User: The target is the isopropylmalate/citramalate isomerase small subunit from Methanocaldococcus jannaschii.

Target sequence: MRSIIKGRVWKFGNNVDTDAILPARYLVYTKPEELAQFVMTGADPDFPKKVKPGDIIVGGKNFGCGSSREHAPLGLKGAGISCVIAESFARIFYRNAINVGLPLIECKGISEKVNEGDELEVNLETGEIKNLTTGEVLKGQKLPEFMMEILEAGGLMPYLKKKMAESQ

Starting nanobody: QVQLVESGGGMVQPGGSLRLSCAASGFTFSTIRMSWVRRAPGKGPEWVSDIDPHGVLTYYADSVKGRFTISRDNAKNTLYLQMNSLKPEDTALYYCVKLELEDSSVDLSWGQGTQVTVSS

In silico complex, binder last:
Amino acid sequence: MRSIIKGRVWKFGNNVDTDAILPARYLVYTKPEELAQFVMTGADPDFPKKVKPGDIIVGGKNFGCGSSREHAPLGLKGAGISCVIAESFARIFYRNAINVGLPLIECKGISEKVNEGDELEVNLETGEIKNLTTGEVLKGQKLPEFMMEILEAGGLMPYLKKKMAESQ
Amino acid sequence: QVQLVESGGGMVQPGGSLRLSCAASGFTFSTIRMSWVRRAPGKGPEWVSDIDPHGVLTYYADSVKGRFTISRDNAKNTLYLQMNSLKPEDTALYYCVKLELEDSSVDLSWGQGTQVTVSS
Repeated sequence: MRSIIKGRVWKFGNNVDTDAILPARYLVYTKPEELAQFVMTGADPDFPKKVKPGDIIVGGKNFGCGSSREHAPLGLKGAGISCVIAESFARIFYRNAINVGLPLIECKGISEKVNEGDELEVNLETGEIKNLTTGEVLKGQKLPEFMMEILEAGGLMPYLKKKMAESQ
Repeated sequence: QVQLVESGGGMVQPGGSLRLSCAASGFTFSTIRMSWVRRAPGKGPEWVSDIDPHGVLTYYADSVKGRFTISRDNAKNTLYLQMNSLKPEDTALYYCVKLELEDSSVDLSWGQGTQVTVSS
């Protein structure tokens, strides 16, 4: 995983819950590529047709509230979302995103400084967010080093497999 | 206090089957990602399989895919590993492992292990 991300913004509001991210009727699917076809359809039915690999989701407060299921962040990763930036995250969604290898940045003020369609440059190591469309620079909360290691491996299980294989 | 107690190991011939069980207590089992990890004689640990808290998303090492099935019964706080078409290479001590991503660390809790021996 690259520590520098560039991508186009898809903007959503507060309290985007896991049903908005991945409607419950699609939880029968288990592969990232299957889930990817249905992500964000609870908020924007056309999102899967419009999203491009590398795109960034920007959310408001409490992004990912509701369910504890890993399907929601797994589907976003499967759709090629490079990271999610939000005013705040639901705690369980945050952990589940790291588990499946989806980068997150908490950034106060992001909703006021970013519009849909803006291009951002995001440094995951520092938390710096450059809005390439407007020229503004924001500072998000950087991830702890061990979580960066998990994301670099592609998620919790690849990280643990790599650590265990290194003992051989 | 977290407790993980594996059972169901034993000796089998190549091609045979075993079902491992892991009785869990001391934590809210239904909210926790669980894994099976094995240690073959003279080797380090090898990740075998993983299952999400709800029992829906399952993952397998390539060496066991198609032969092993992980499952869980959250009402009974029990993790399972159904092992079919066993090979001598599957001989190992099999551990039930609790996985938790905390704010500052990845926490692992291990059971005592159950021995699986595959030999003719």

Reply: All the structures and outcomes discussed here are computed predictions, and none has been checked by experiment.

User: With the starting nanobody as the template, what does isoleucine in place of Ser104 in CDR3 do?

Reply: That variant ranks lower. Serine and isoleucine both only graze the target's Phe146, so the larger, greasier side chain gains no real packing. Elsewhere, the binder's Pro45 and Trp110 lose the target's Met164, while Pro45 picks up the target's Gln168. These indirect shifts offer no firm explanation for the drop.

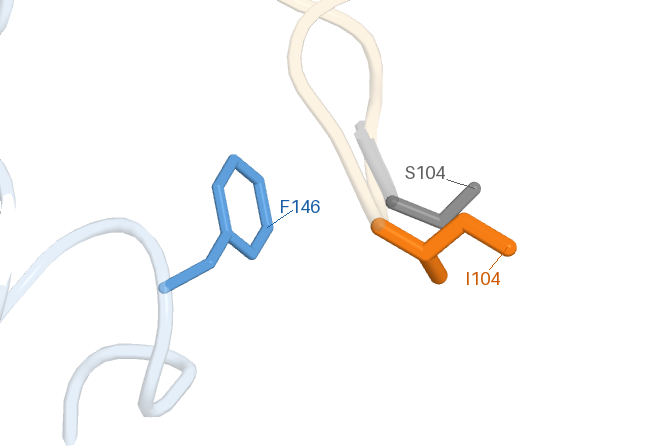
Isoleucine (orange) in place of Ser104 (gray), with the target's Phe146 in blue. The close-ups each come from a single predicted structure, whose polar contacts are dashed; some don't hold up in repeat predictions, and the text doesn't count them.

User: What about glutamate in place of His54, in CDR2?

Reply: It ranks lower than the template. Histidine hydrogen-bonds to the target's Ser68 and rests against Arg69 in the same loop. Glutamate stays against Arg69 and bonds to its backbone, but gives up Ser68. The binder's Asp52 also ends up near the target's Glu70, so the lost bond and crowded negative charge may both contribute.

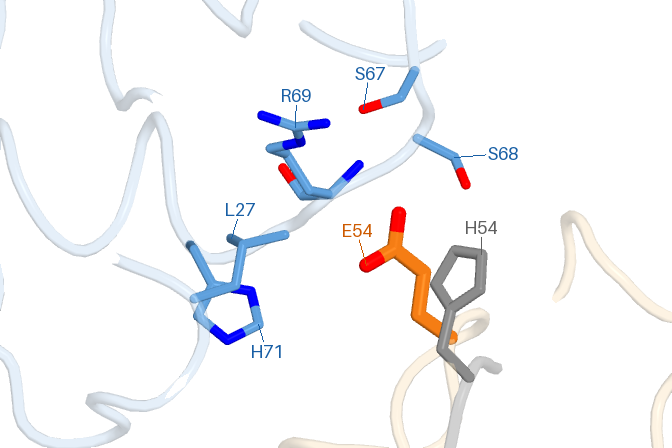
Glutamate in place of His54, with the target's Ser68, Arg69 and His71.

User: And leucine in place of Asp103, in CDR3?

Reply: The ranking hardly moves, so the template stays. Aspartate forms a salt bridge with the target's Arg91, whereas leucine only brushes its Pro144, Phe146 and Met147. Either the bridge is worth little, or new contacts, including some between the framework and the target's Gln168, make up for it.

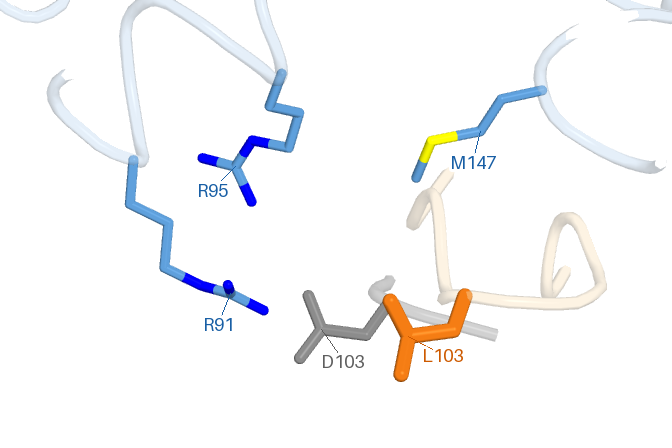
Leucine in place of Asp103, with the target's Arg91, Arg95 and Met147.

User: How does tyrosine in place of His54 fare?

Reply: This mutation ranks lower. The bigger ring lies against the target's Leu27 and His71, abandoning Ser68 and Arg69, and the binder's Asp52 again approaches the like-charged Glu70 of the target. Both replacements for histidine lose the Ser68 hydrogen bond, which suggests that it matters.

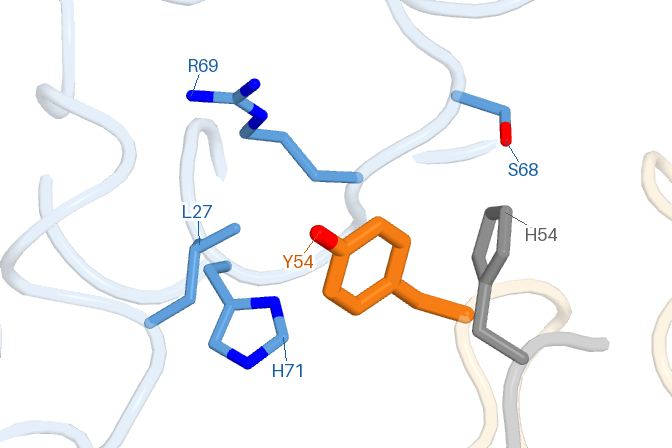
Tyrosine in place of His54, with the target's Leu27, Ser68, Arg69 and His71.

User: What happens with threonine in place of Leu57, in CDR2?

Reply: It ranks about level, and leucine is retained. Leucine sits against the target's Thr30, Glu70 and His71, and the smaller, polar threonine trades that packing for a hydrogen bond to Glu70, apparently an even exchange. This variant also brings the binder's Asp52 near Glu70 and separates its Pro45 and Trp110 from the target's Met164, so neither shift necessarily explains the earlier drops.

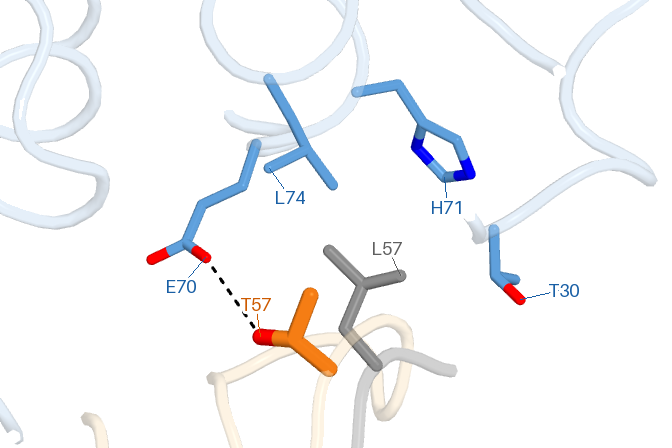
Threonine in place of Leu57, with the target's Thr30, Glu70, His71 and Leu74.

User: Where does proline in place of Asp103 land?

Reply: Roughly even with the template, which stands. The salt bridge to the target's Arg91 gives way to faint contact with its Pro144, Phe146 and Met147, while the binder's Tyr59 gains a hydrogen bond to the target's Lys161. Proline restricts the backbone, but CDR3 seems to accommodate that here.

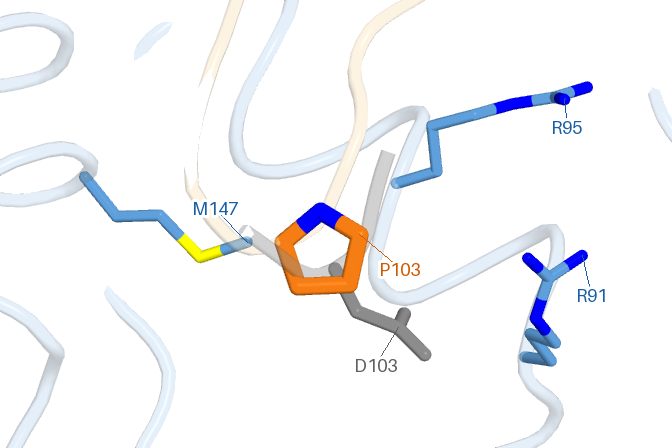
Proline in place of Asp103, with the target's Arg91, Arg95 and Met147.

User: And tryptophan in place of Asp103?

Reply: There is no real change in rank, so aspartate remains. Tryptophan cannot form the salt bridge, but its broad ring settles against the target's Tyr94, Pro144 and Met147. With three very different replacements all ranking like aspartate, this position looks tolerant, and extra hydrophobic contact brings no net benefit.

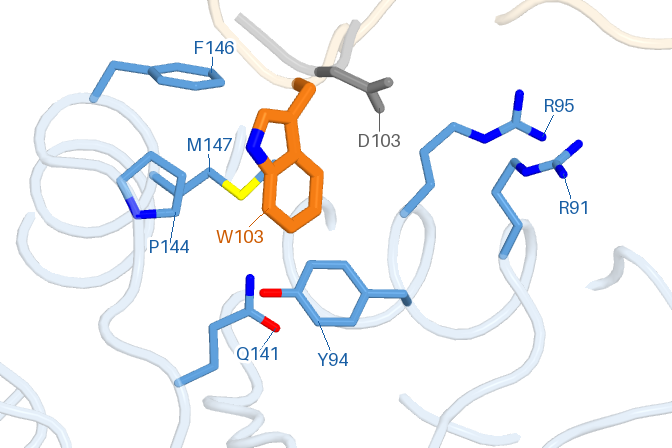
Tryptophan in place of Asp103, with the target's Arg91, Tyr94, Pro144 and Met147.

User: What does serine in place of Leu108, in CDR3, do?

Reply: The variant ranks lower. Leucine makes only glancing contact with the target's Leu160, yet with serine the nanobody cannot be placed reliably on the target. So light a contact does not account for that. Leucine may instead help hold CDR3 in shape, a job for which a small polar side chain could be poorly suited.

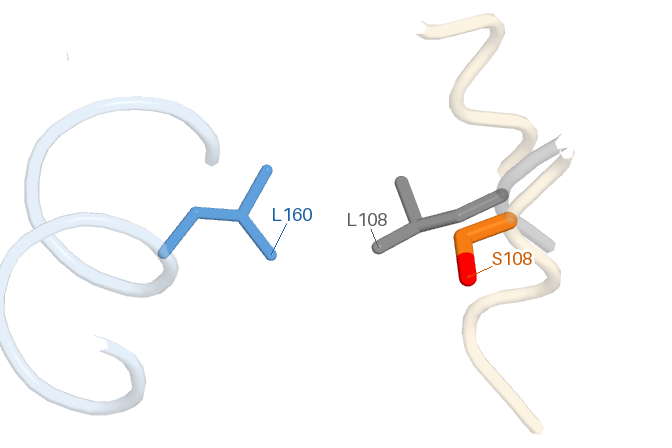
Serine in place of Leu108, with the target's Leu160.

User: How about alanine in place of Asp50, in CDR2?

Reply: It probably ranks lower, though the result is uncertain, and it is not kept. Both residues touch the target's Met157. Some contacts appear elsewhere, but the binder's His54 loses its hold on the target's Ser68 and Arg69. Aspartate may therefore matter indirectly, by helping to position CDR2.

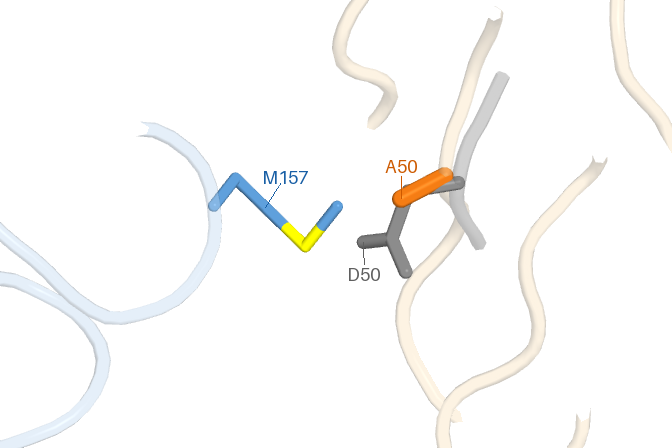
Alanine in place of Asp50, with the target's Met157.

User: What comes of phenylalanine in place of Leu57?

Reply: This variant ranks higher and becomes the template. Phenylalanine keeps leucine's contacts with the target's Thr30, Glu70 and His71, and also reaches Leu74, a helix residue. The larger flat ring plausibly fills this patch more completely, covering hydrophobic surface that neither leucine nor threonine reaches.

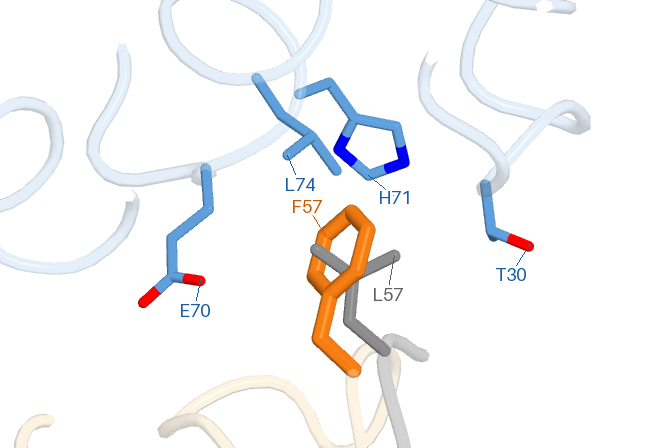
Phenylalanine in place of Leu57, with the target's Thr30, Glu70, His71 and Leu74.

User: On that template, what about tryptophan in place of Leu99, in CDR3?

Reply: It ranks far lower. Leucine nestles against the target's helical Leu156 and Leu160, a good match between aliphatic side chains. With tryptophan, no dependable binding arrangement emerges, so there are no new contacts to read. A likely inference is that the space is too tight for its bulky double ring.

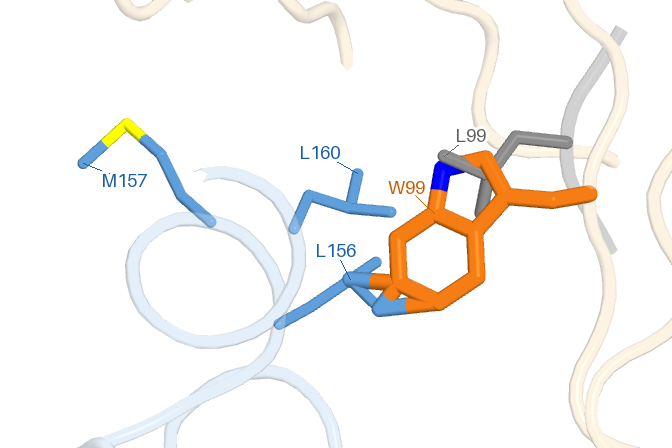
Tryptophan in place of Leu99, with the target's Leu156, Met157 and Leu160.

User: And glycine in place of Ser105, in CDR3?

Reply: Glycine ranks higher, and joins Phe57 in the template. Either residue merely skims the target's Phe146, so the contacts do not explain the gain. Glycine allows backbone angles that are unfavorable for serine, which might let the loop sit with less strain.

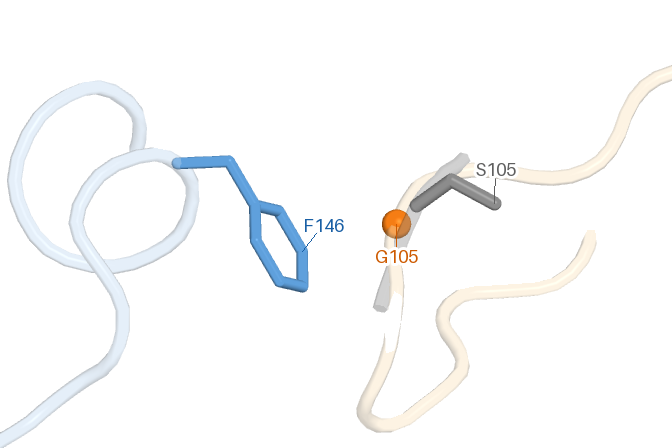
Glycine in place of Ser105, with the target's Phe146.

User: How does threonine in place of Val56, in CDR2, compare?

Reply: The two rank about the same, and valine stays. These similarly shaped side chains both lean on the target's His71, so the added hydroxyl seems to be tolerated. A new hydrogen bond from the backbone of the binder's Tyr60 to the target's Lys161 brings no evident advantage.

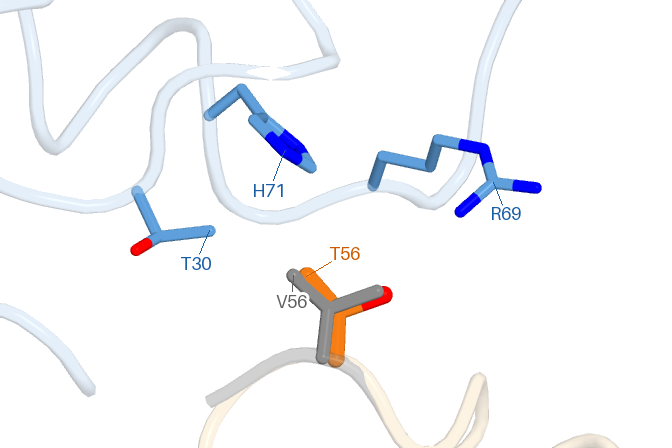
Threonine in place of Val56, with the target's Thr30, Arg69 and His71.

User: What about leucine in place of Glu102, in CDR3?

Reply: It ranks slightly higher and is carried into the template. Glutamate forms a salt bridge with the target's Arg95, while leucine has only light contact with that arginine and the target's Phe146 and Met147. Charged groups are costly to pull out of water, so a nonpolar residue may suit these partly hydrophobic surroundings a little better.

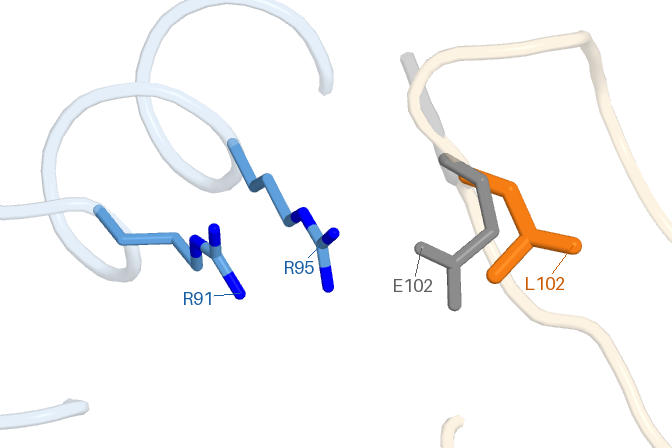
Leucine in place of Glu102, with the target's Arg91 and Arg95.

User: And histidine in place of Val56?

Reply: That mutation ranks lower, leaving the template unchanged. Histidine keeps the contact with the target's His71 and adds its Arg69, and the binder's Asp103 gains a salt bridge to the target's Arg91. Those additions do not explain a drop. Since threonine is tolerated, the position may prefer a compact, branched side chain.

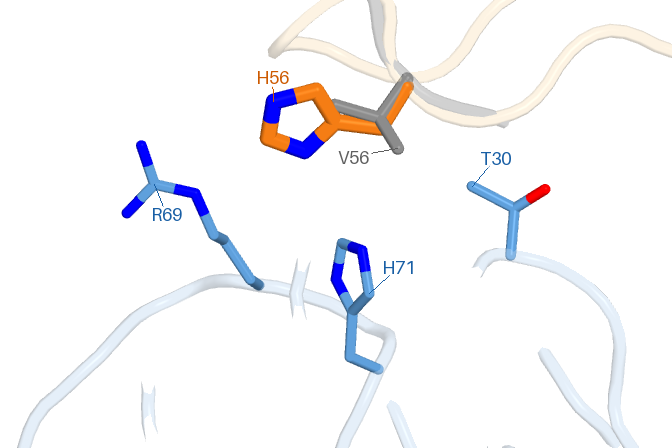
Histidine in place of Val56, with the target's Thr30, Arg69 and His71.

User: Which variant ranks highest overall?

Reply: The one with phenylalanine in place of Leu57, glycine in place of Ser105 and leucine in place of Glu102. It ranks far higher than the start, and its interface is predicted with confidence.

Its sequence: QVQLVESGGGMVQPGGSLRLSCAASGFTFSTIRMSWVRRAPGKGPEWVSDIDPHGVFTYYADSVKGRFTISRDNAKNTLYLQMNSLKPEDTALYYCVKLELLDSGVDLSWGQGTQVTVSS

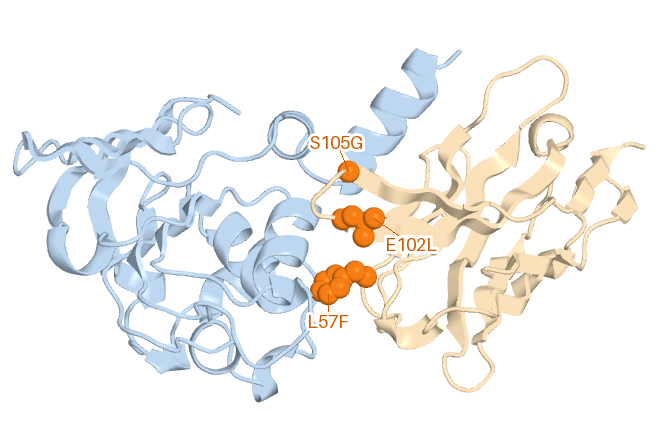
The whole final complex, with the target pale blue, the binder pale orange, and the binder's Phe57, Leu102 and Gly105 as orange spheres.

User: What does this target want from a binder?

Reply: The predictions favor hydrophobic cover for the target's helical stretch from Leu156 to Met164, supplied by the binder's framework residues Val37, Pro45, Trp47 and Trp110, along with Leu99 and Val106 in CDR3. The binder's Leu101 covers the target's Arg95, Ile98 and Phe146.

Around the target's Ser68 to Leu74, they favor a mixed surface on the binder: Arg33 pairing with the target's Glu70, histidine at 54 for the hydrogen bond, valine or threonine at 56, phenylalanine at 57, and probably aspartate at 50 in support.

In CDR3 they prefer glycine at 105, leucine at 108 and, slightly, leucine at 102. Asp103 pairs with the target's Arg95 in the final design, but its position accepts varied side chains in the starting one.

They disfavor tryptophan at 99 most strongly, and also glutamate or tyrosine at 54, histidine at 56, isoleucine at 104 and serine at 108. Added bulk appears to pay where it extends existing packing onto hydrophobic surface, as at 57, but more contact alone does not ensure a higher rank.